# A minibinder against a Bradyrhizobium diguanylate cyclase

A tyrosine sits amid charged side chains on a helix of the target, a diguanylate cyclase from Bradyrhizobium. A 64-residue minibinder faces this site with its first and third helices. The structures and outcomes described here all come from computation, and none from an assay.

Target sequence, possibly a single domain: MARARIEELTASAERDFLLDIFNRRGFARELHRSIAFIKRYDATGALVVLDVDRLKPINDTFGHAAGDEVLKAVARILSEQVRSSDVIGRLGGDEFGVLLWHLSESDARAKAAELEEAIDRLSFTFGDQTVRAGASAGVALLDKRVNPVRALEEADRAMYIRKAQRRHEVRA

Starting binder: DYYEIQNKALKALDDGVMTAKQVRKFFKDLLKEYKKNGTKDEVKQLEDVIEAADGYIDKKEKRQ

Predicted structure:
Amino acid sequence: MARARIEELTASAERDFLLDIFNRRGFARELHRSIAFIKRYDATGALVVLDVDRLKPINDTFGHAAGDEVLKAVARILSEQVRSSDVIGRLGGDEFGVLLWHLSESDARAKAAELEEAIDRLSFTFGDQTVRAGASAGVALLDKRVNPVRALEEADRAMYIRKAQRRHEVRA
Amino acid sequence: DYYEIQNKALKALDDGVMTAKQVRKFFKDLLKEYKKNGTKDEVKQLEDVIEAADGYIDKKEKRQ
Repeated sequence: MARARIEELTASAERDFLLDIFNRRGFARELHRSIAFIKRYDATGALVVLDVDRLKPINDTFGHAAGDEVLKAVARILSEQVRSSDVIGRLGGDEFGVLLWHLSESDARAKAAELEEAIDRLSFTFGDQTVRAGASAGVALLDKRVNPVRALEEADRAMYIRKAQRRHEVRA
Repeated sequence: DYYEIQNKALKALDDGVMTAKQVRKFFKDLLKEYKKNGTKDEVKQLEDVIEAADGYIDKKEKRQ
């Protein structure tokens, strides 16, 4: 039926081909739905924006297949670390979004730190070289007063603060 | 601290209070002051903050 075909094409347009998580469009739709739910039921949640550190150097040195492997590993970790009610999407080439439900501010920040740590543990072998990636995560709380644009801006600013912090710190 | 300064400057950009050019000039002037009067570690930390801030500004400019 035409309706079923339209739904199939819409689902395909909202998911990332490589990673099979939401793409930017699908994640934005889920974010709007989540904020509407929060406003209707006075619920709480958190938006995490995460950027894979140094993905461009990996692509430039070892090729895009290597970068794709890193992205797949990151997506897998994100999927393993969240609940079925949480939402994951790829917002850009090296950026991910995560919508988390039913958690306090401290829990959201702890979860973001756990995601960074889990991704920091990834190790890849390209040619004869061992490569580590890493990620920087920013958190914005979602409550009834927030809108999607402001939530993304807040999480994104927080992520760039984390980038500066991680650049200055020596990684163990 | 430097991360609070970073957040406030980037929020001013998002809120339309400062332009990208104004934010870059603010950081350039601040770094110049720290190179005269700061420690090597303070300068390095500020350089890391500025690099991240430039990345944010570049990202926002591409979306225009």

That tyrosine is the target's Tyr160, and its neighbors include Asp156, Arg157, Ile161, Ala164 and Arg167. Every swap is made in the binder, and each round is compared with the working design, the best one up to that point.

## Round 1: Asn7 and Lys8

In helix 1, the swaps are asparagine 7 to aspartate and lysine 8 to arginine. Asn7 hydrogen-bonds to the target's Arg157 and rests against Ile161, while Lys8 has no lasting contact.

The calculation favors the pair, and both enter the working design. Asp7 stays against Ile161 and forms a salt bridge with Arg157, whereas Arg8 makes no consistent contact. The new charge pair is the likelier cause, though neither swap is tested alone.

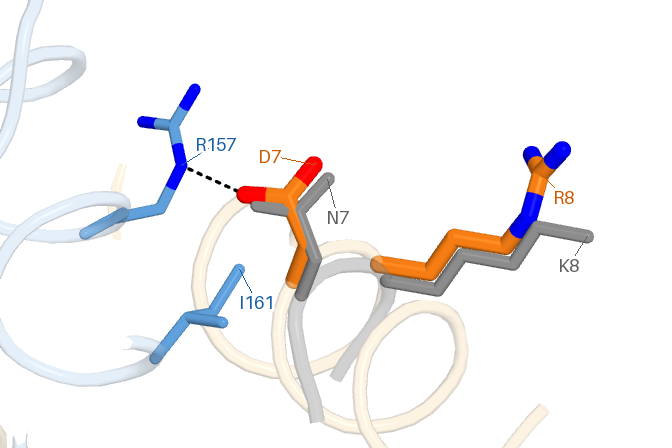
Asparagine 7 to aspartate and lysine 8 to arginine, with the target's Arg157 and Ile161; close-ups show old side chains in gray, new ones in orange and target residues in blue. Here and below, any dashes link polar atoms that lie close in one sampled model; only those that persist from model to model count as bonds in the text.

## Round 2: Lys59

This round changes lysine 59 to leucine in helix 3. The lysine forms salt bridges with the target's Glu95 and Asp156 and lies along Tyr160.

The swap is predicted to destabilize the complex severely and is dropped. No reliable binding arrangement emerges. Leucine could cover an aromatic ring but offers nothing to carboxylates, so the lost positive charge is the probable cause.

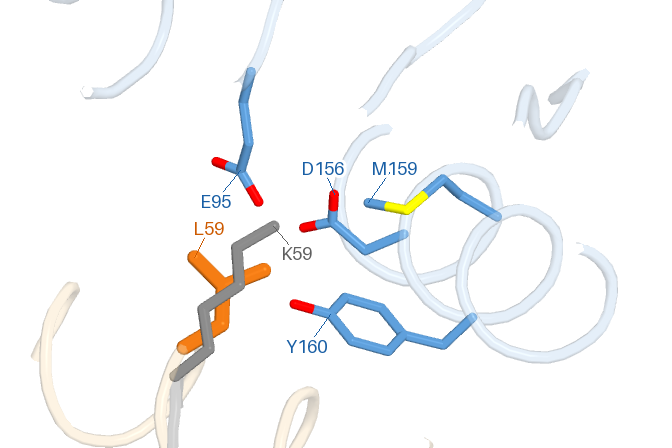
Lysine 59 to leucine, with the target's Glu95, Asp156, Met159 and Tyr160.

## Round 3: Lys44

Also in helix 3, the swap is lysine 44 to methionine. Lys44 touches the target's His168 and Arg171 and hydrogen-bonds to the Arg171 backbone.

Methionine is predicted to stabilize the complex and is kept. It leans on Arg171, which also gains a salt bridge from the binder's Glu47 and contact with its Asp48. Removing a positive charge plausibly lets this arginine settle among the binder's acids.

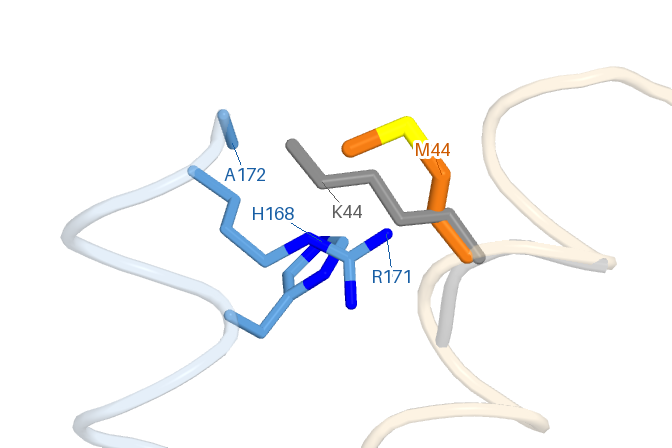
Lysine 44 to methionine, with the target's His168, Arg171 and Ala172.

## Round 4: Asp48 and Gly55

Helix 3 takes aspartate 48 to glutamate together with glycine 55 to phenylalanine. Asp48 pairs with the target's Arg167 and Arg171 and hydrogen-bonds to the side chain and backbone of His168. Gly55 only grazes Tyr160.

This combination is strongly disfavored by the calculation and is discarded. The binder cannot be placed with confidence. A longer acid may overshoot its partners, or the new ring may crowd Tyr160; the effects cannot be separated.

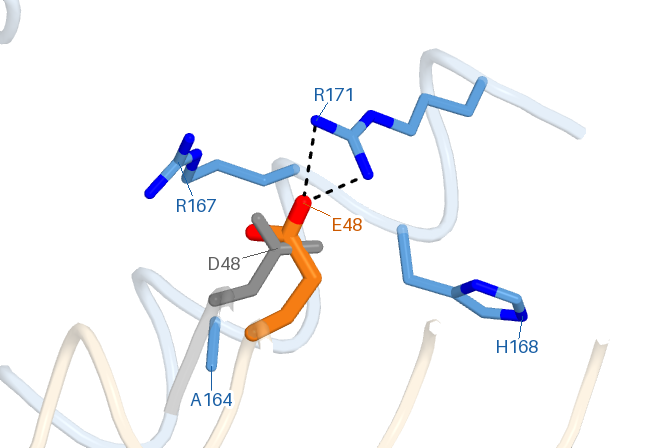
Aspartate 48 to glutamate, with the target's Ala164, Arg167, His168 and Arg171.

## Round 5: Lys11 and Lys59

Here the swaps are lysine 11 to serine and lysine 59 to glutamate. Lys11, in helix 1, lies against the target's Arg157, and Lys59 bridges Glu95 and Asp156.

A large destabilization is predicted, so neither is kept. The variant has no dependable modelled position on the target. Glutamate would face acidic residues with a like charge, which could suffice as an explanation, although shortening residue 11 may contribute.

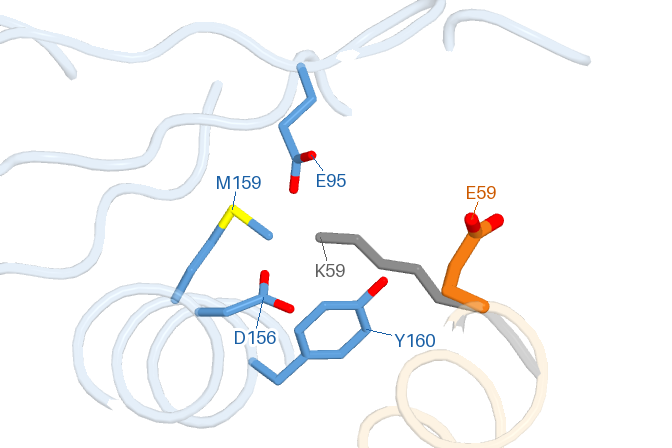
Lysine 59 to glutamate, with the variant laid onto the earlier design's pose beside the target's Glu95, Asp156, Met159 and Tyr160.

## Round 6: Asp48 and Lys59

This round combines aspartate 48 to asparagine with lysine 59 to asparagine. Asp48 engages the target's Arg167, His168 and Arg171, while Lys59 engages Glu95, Asp156 and Tyr160.

The calculation heavily disfavors the result, and the working design stands. Asn48 still touches Arg167 and His168 and hydrogen-bonds to Arg171, and Asn59 hydrogen-bonds to Glu95. Neutral amides seem to be poor substitutes for these salt bridges, though each swap's share is unknown.

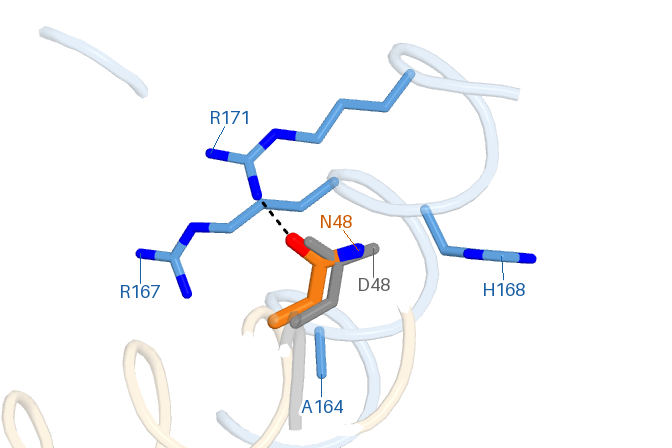
Aspartate 48 to asparagine, with the target's Ala164, Arg167, His168 and Arg171.

## Round 7: Tyr3

Near the start of helix 1, the swap is tyrosine 3 to histidine. The tyrosine covers the target's Ile161, Ala164 and Gln165.

Histidine is predicted to destabilize the complex sharply and is rejected. The prediction settles on no trustworthy arrangement. A smaller, more polar ring probably covers this largely nonpolar patch less well.

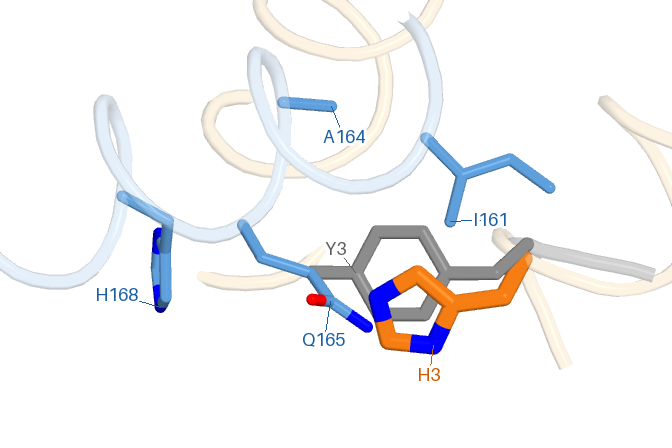
Tyrosine 3 to histidine, with the target's Ile161, Ala164, Gln165 and His168.

## Round 8: Asp14 and Tyr56

The swaps are aspartate 14 to serine in helix 1 and tyrosine 56 to phenylalanine in helix 3. Asp14 pairs with the target's Arg157 while sitting close to the like-charged Glu153. Tyr56 nestles against Asp156, Arg157 and Tyr160.

Together they are strongly disfavored and go no further. The binder's placement becomes uncertain. Any relief from repulsion by Glu153 appears outweighed by losing the salt bridge, the tyrosine hydroxyl, or both.

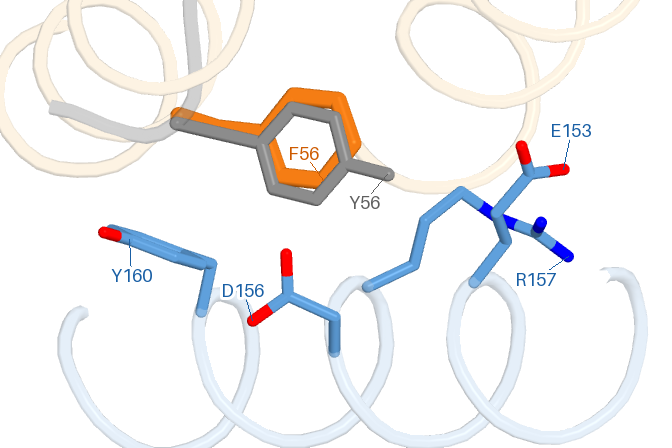
Tyrosine 56 to phenylalanine, with the target's Glu153, Asp156, Arg157 and Tyr160.

## Round 9: Gln6

This round changes glutamine 6 to methionine in helix 1. Gln6 hydrogen-bonds to the backbone of the target's Tyr160 and touches Ile161.

The swap is favored by the calculation and joins the working design. Met6 fits against both Tyr160 and Ile161, while the binder's Ala52 loses touch with Tyr160. Flexible nonpolar packing seems worth more here than the hydrogen bond it replaces.

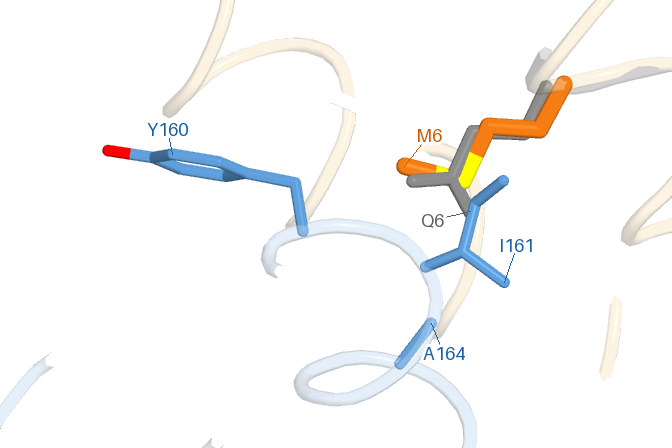
Glutamine 6 to methionine, with the target's Tyr160, Ile161 and Ala164.

## Round 10: Glu51

In helix 3, the swap is glutamate 51 to arginine. The glutamate lies against the target's Arg167 and forms a salt bridge with it.

The complex is predicted to be less stable, and Glu51 stays. Arg51 still touches Arg167 but puts positive charge beside it and Arg171. The binder's Asp48 also loses its Arg167 salt bridge and a hydrogen bond to His168. Repulsion in place of attraction is the likely reason.

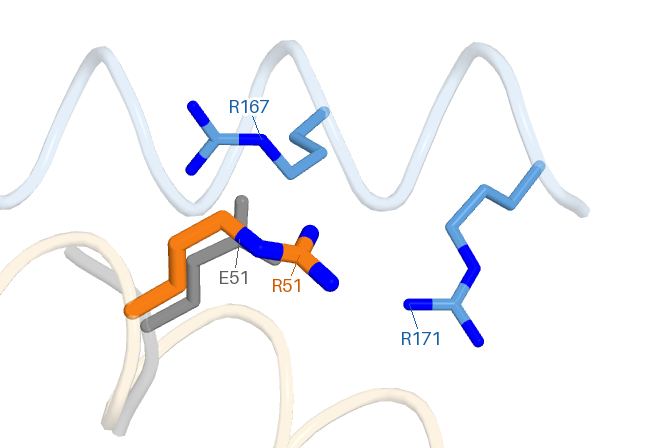
Glutamate 51 to arginine, with the target's Arg167 and Arg171.

## Round 11: Tyr3 and Ala52

This round pairs tyrosine 3 to phenylalanine with alanine 52 to serine. Tyr3 spans the target's Ile161, Ala164 and Gln165, and Ala52 meets Ala164 from helix 3.

The calculation disfavors the pair, which is set aside. Phe3 keeps the tyrosine's partners, and Ser52 adds a hydrogen bond to the Tyr160 backbone while staying against Ala164. The contacts do not explain the decline.

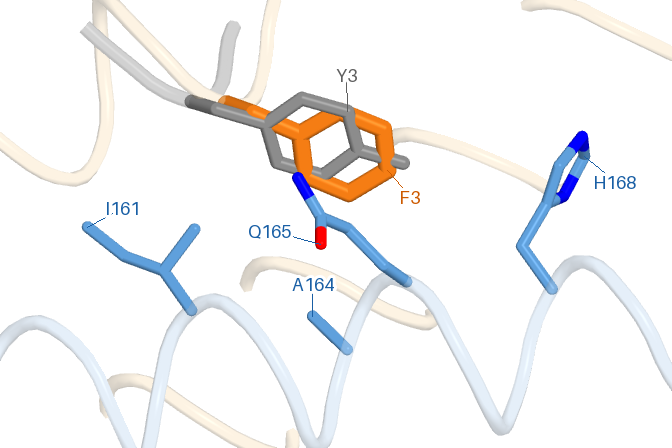
Tyrosine 3 to phenylalanine, with the target's Ile161, Ala164, Gln165 and His168.

## Round 12: Tyr3 and Asp14

Now tyrosine 3 to phenylalanine comes with aspartate 14 to asparagine. Tyr3 rests on the target's Ile161, Ala164 and Gln165, while Asp14 touches Glu153 and pairs with Arg157.

The predicted destabilization is large, and both are dropped. Phe3 trades Ile161 for His168, and Asn14 retains only Glu153. Elsewhere in the binder, Asp48 loses a hydrogen bond to His168 and Lys59 packs closer to Asp156. The steeper fall than in round 11 suggests, without proving, that the charge at position 14 matters.

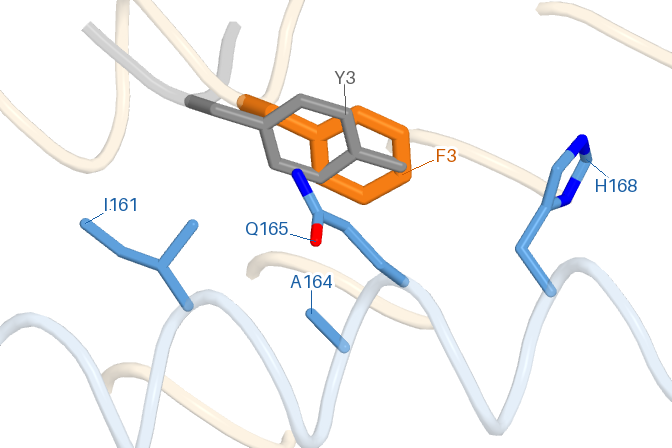
Tyrosine 3 to phenylalanine, shown with Ile161, Ala164, Gln165 and His168 of the target.

## Round 13: Lys25

The swap is lysine 25 to glutamine in helix 2, where the lysine has no regular contact with the target.

The calculation is essentially indifferent, and Lys25 remains. Glutamine makes no lasting contact either, which probably explains the lack of effect.

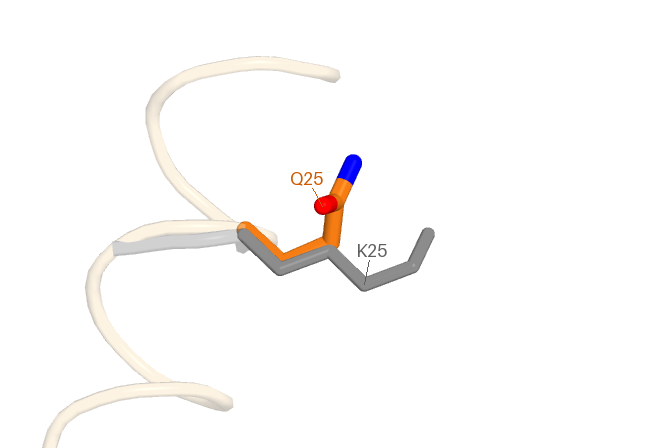
Lysine 25 to glutamine, with no target residue near enough to draw.

## Round 14: Tyr2 and Gly55

The swaps are tyrosine 2 to leucine in helix 1 and glycine 55 to glutamate in helix 3. Tyr2 has no consistent partner, and Gly55 just brushes the target's Tyr160.

This pair is predicted to stabilize the complex and is carried forward. Leu2 stays out of the interface. Glu55 lies along Tyr160 and pairs with Arg167, as the binder's Asp48 gives up its Arg167 salt bridge and a His168 hydrogen bond. Glu55 probably supplies the gain, with a slim stem for the ring and a charged tip for the arginine, but it is not tested alone.

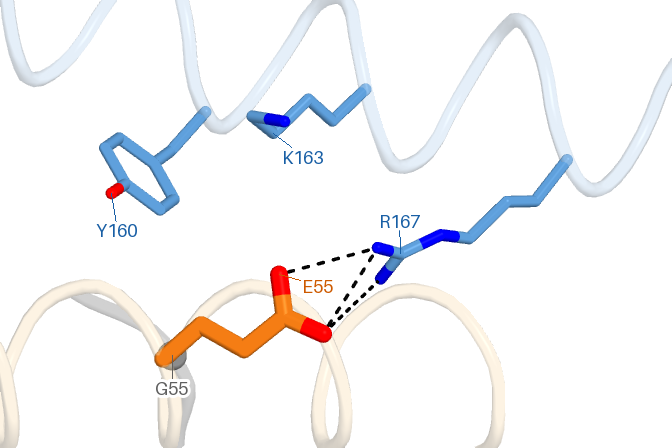
Glycine 55 to glutamate, with the target's Tyr160, Lys163 and Arg167.

## Round 15: Val17 and Val49

This round makes valine 17 to isoleucine in a loop and valine 49 to isoleucine in helix 3. Val17 has no steady partner, and Val49 only skims the target's Ala164.

Predicted stability is about level, so the valines stay. Neither isoleucine adds a contact, suggesting that the extra methyl groups contribute little to the interface.

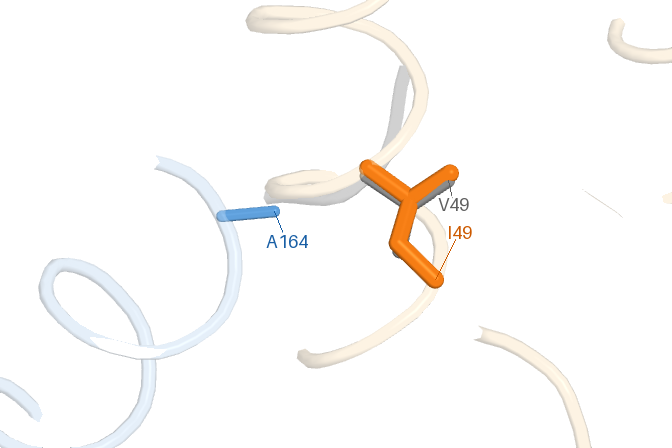
Valine 49 to isoleucine, with the target's Ala164.

## Round 16: Asp7 and Arg63

The swaps are aspartate 7 to glutamate and, at the end of helix 3, arginine 63 to leucine. Asp7 pairs with the target's Arg157 and touches Ile161. Arg63 pairs with Glu95 but sits near the like-charged Arg24.

The calculation shows no clear preference, and neither is adopted. Glu7 reproduces the aspartate's contacts, while Leu63 holds none. Losing an attraction and a repulsion together may roughly cancel.

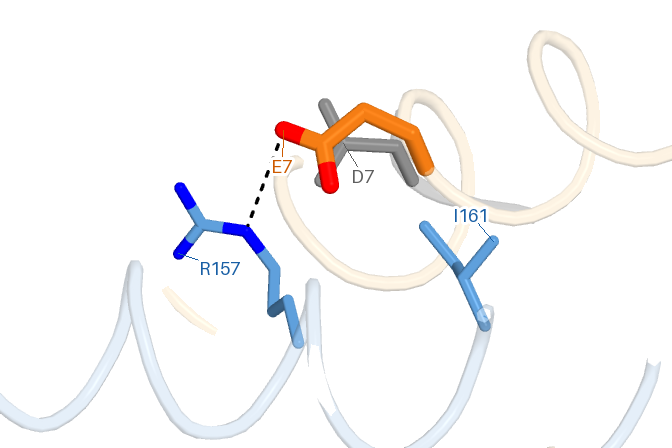
Aspartate 7 to glutamate, with the target's Arg157 and Ile161.

## Round 17: Asp7 and Lys62

Here aspartate 7 to glutamate accompanies lysine 62 to arginine in helix 3. Asp7 meets the target's Arg157 and Ile161, and Lys62 has no persistent contact.

Little change is predicted, leaving the working design as it is. Glu7 keeps the same partners, Arg62 finds none, and the binder's Lys11 moves near the target's like-charged Arg150. Position 7 appears to accept either acid.

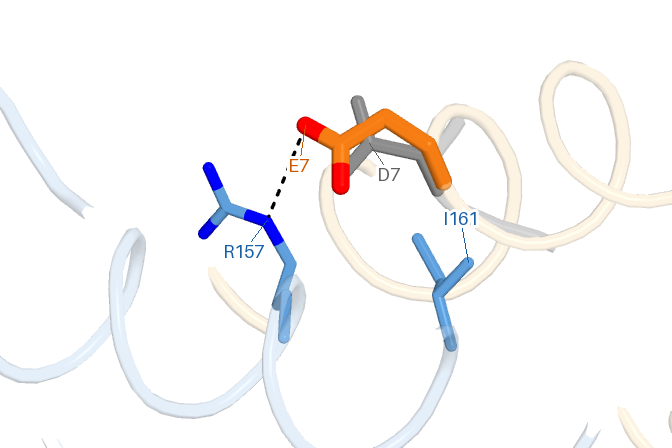
Aspartate 7 to glutamate, shown with Arg157 and Ile161 of the target.

## Round 18: Leu10

In helix 1, the swap is leucine 10 to glutamine. Leu10 rests against the target's Arg157.

Glutamine is disfavored by the calculation and is not kept. It still touches Arg157 and adds a hydrogen bond to its backbone. That bond probably fails to repay the cost of burying an amide in place of a nonpolar group.

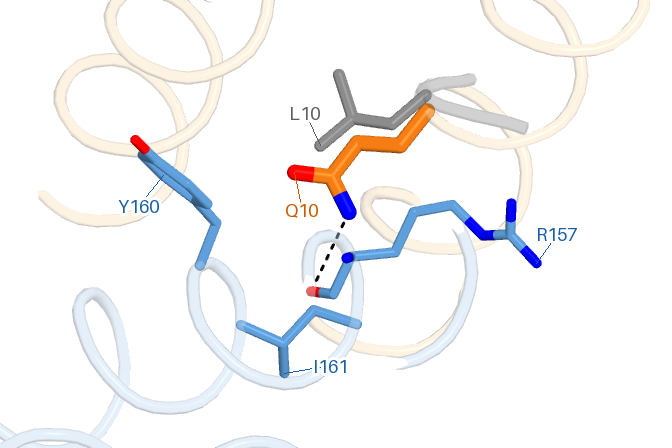
Leucine 10 to glutamine, with the target's Arg157, Tyr160 and Ile161.

## The resulting design

The best design comes from round 14 and differs from the start at Leu2, Met6, Asp7, Arg8, Met44 and Glu55. The calculation favors it over the starting binder by a wide margin and models its interface with confidence.

Final binder: DLYEIMDRALKALDDGVMTAKQVRKFFKDLLKEYKKNGTKDEVMQLEDVIEAADEYIDKKEKRQ

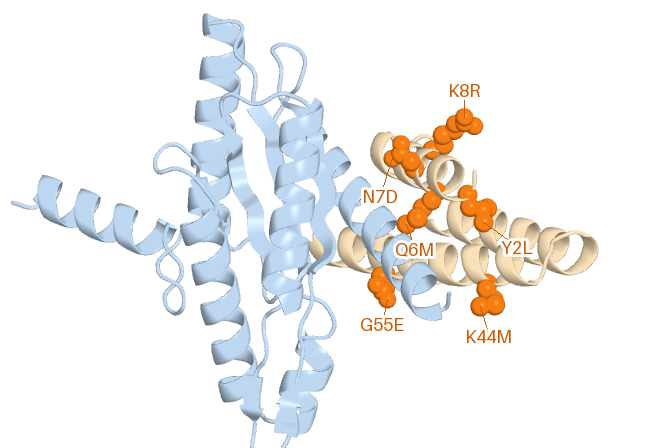
The whole final complex, with the target in pale blue, the binder in pale orange and the side chains that differ from the start as orange spheres.

## What this target wants

The predictions favor a nonpolar center. On the binder, that means Tyr3 over the target's Ile161, Ala164 and Gln165, Met6 against Tyr160 and Ile161, and Leu10 against Arg157. The binder's Ala52 and Tyr56 complete this patch, though both are changed only alongside other swaps.

Around it, the predictions favor complementary charges. Binder positions 7 and 14 offer acids to the target's Arg157, and positions 48, 51 and 55 offer acids to Arg167 or Arg171, with methionine preferred over lysine at 44. The binder's Lys59 answers the target's Glu95 and Asp156, and every variant lacking it is strongly disfavored.

The calculations argue against positive charge at binder positions 44 and 51, histidine at 3, and glutamine at 6 or 10, even where it offers a backbone hydrogen bond. Evidence from paired swaps also cautions against replacing Asp14 or Asp48, or putting phenylalanine at 3 or 55. The modest changes tried at positions 17, 25, 49 and 62 are predicted to matter little.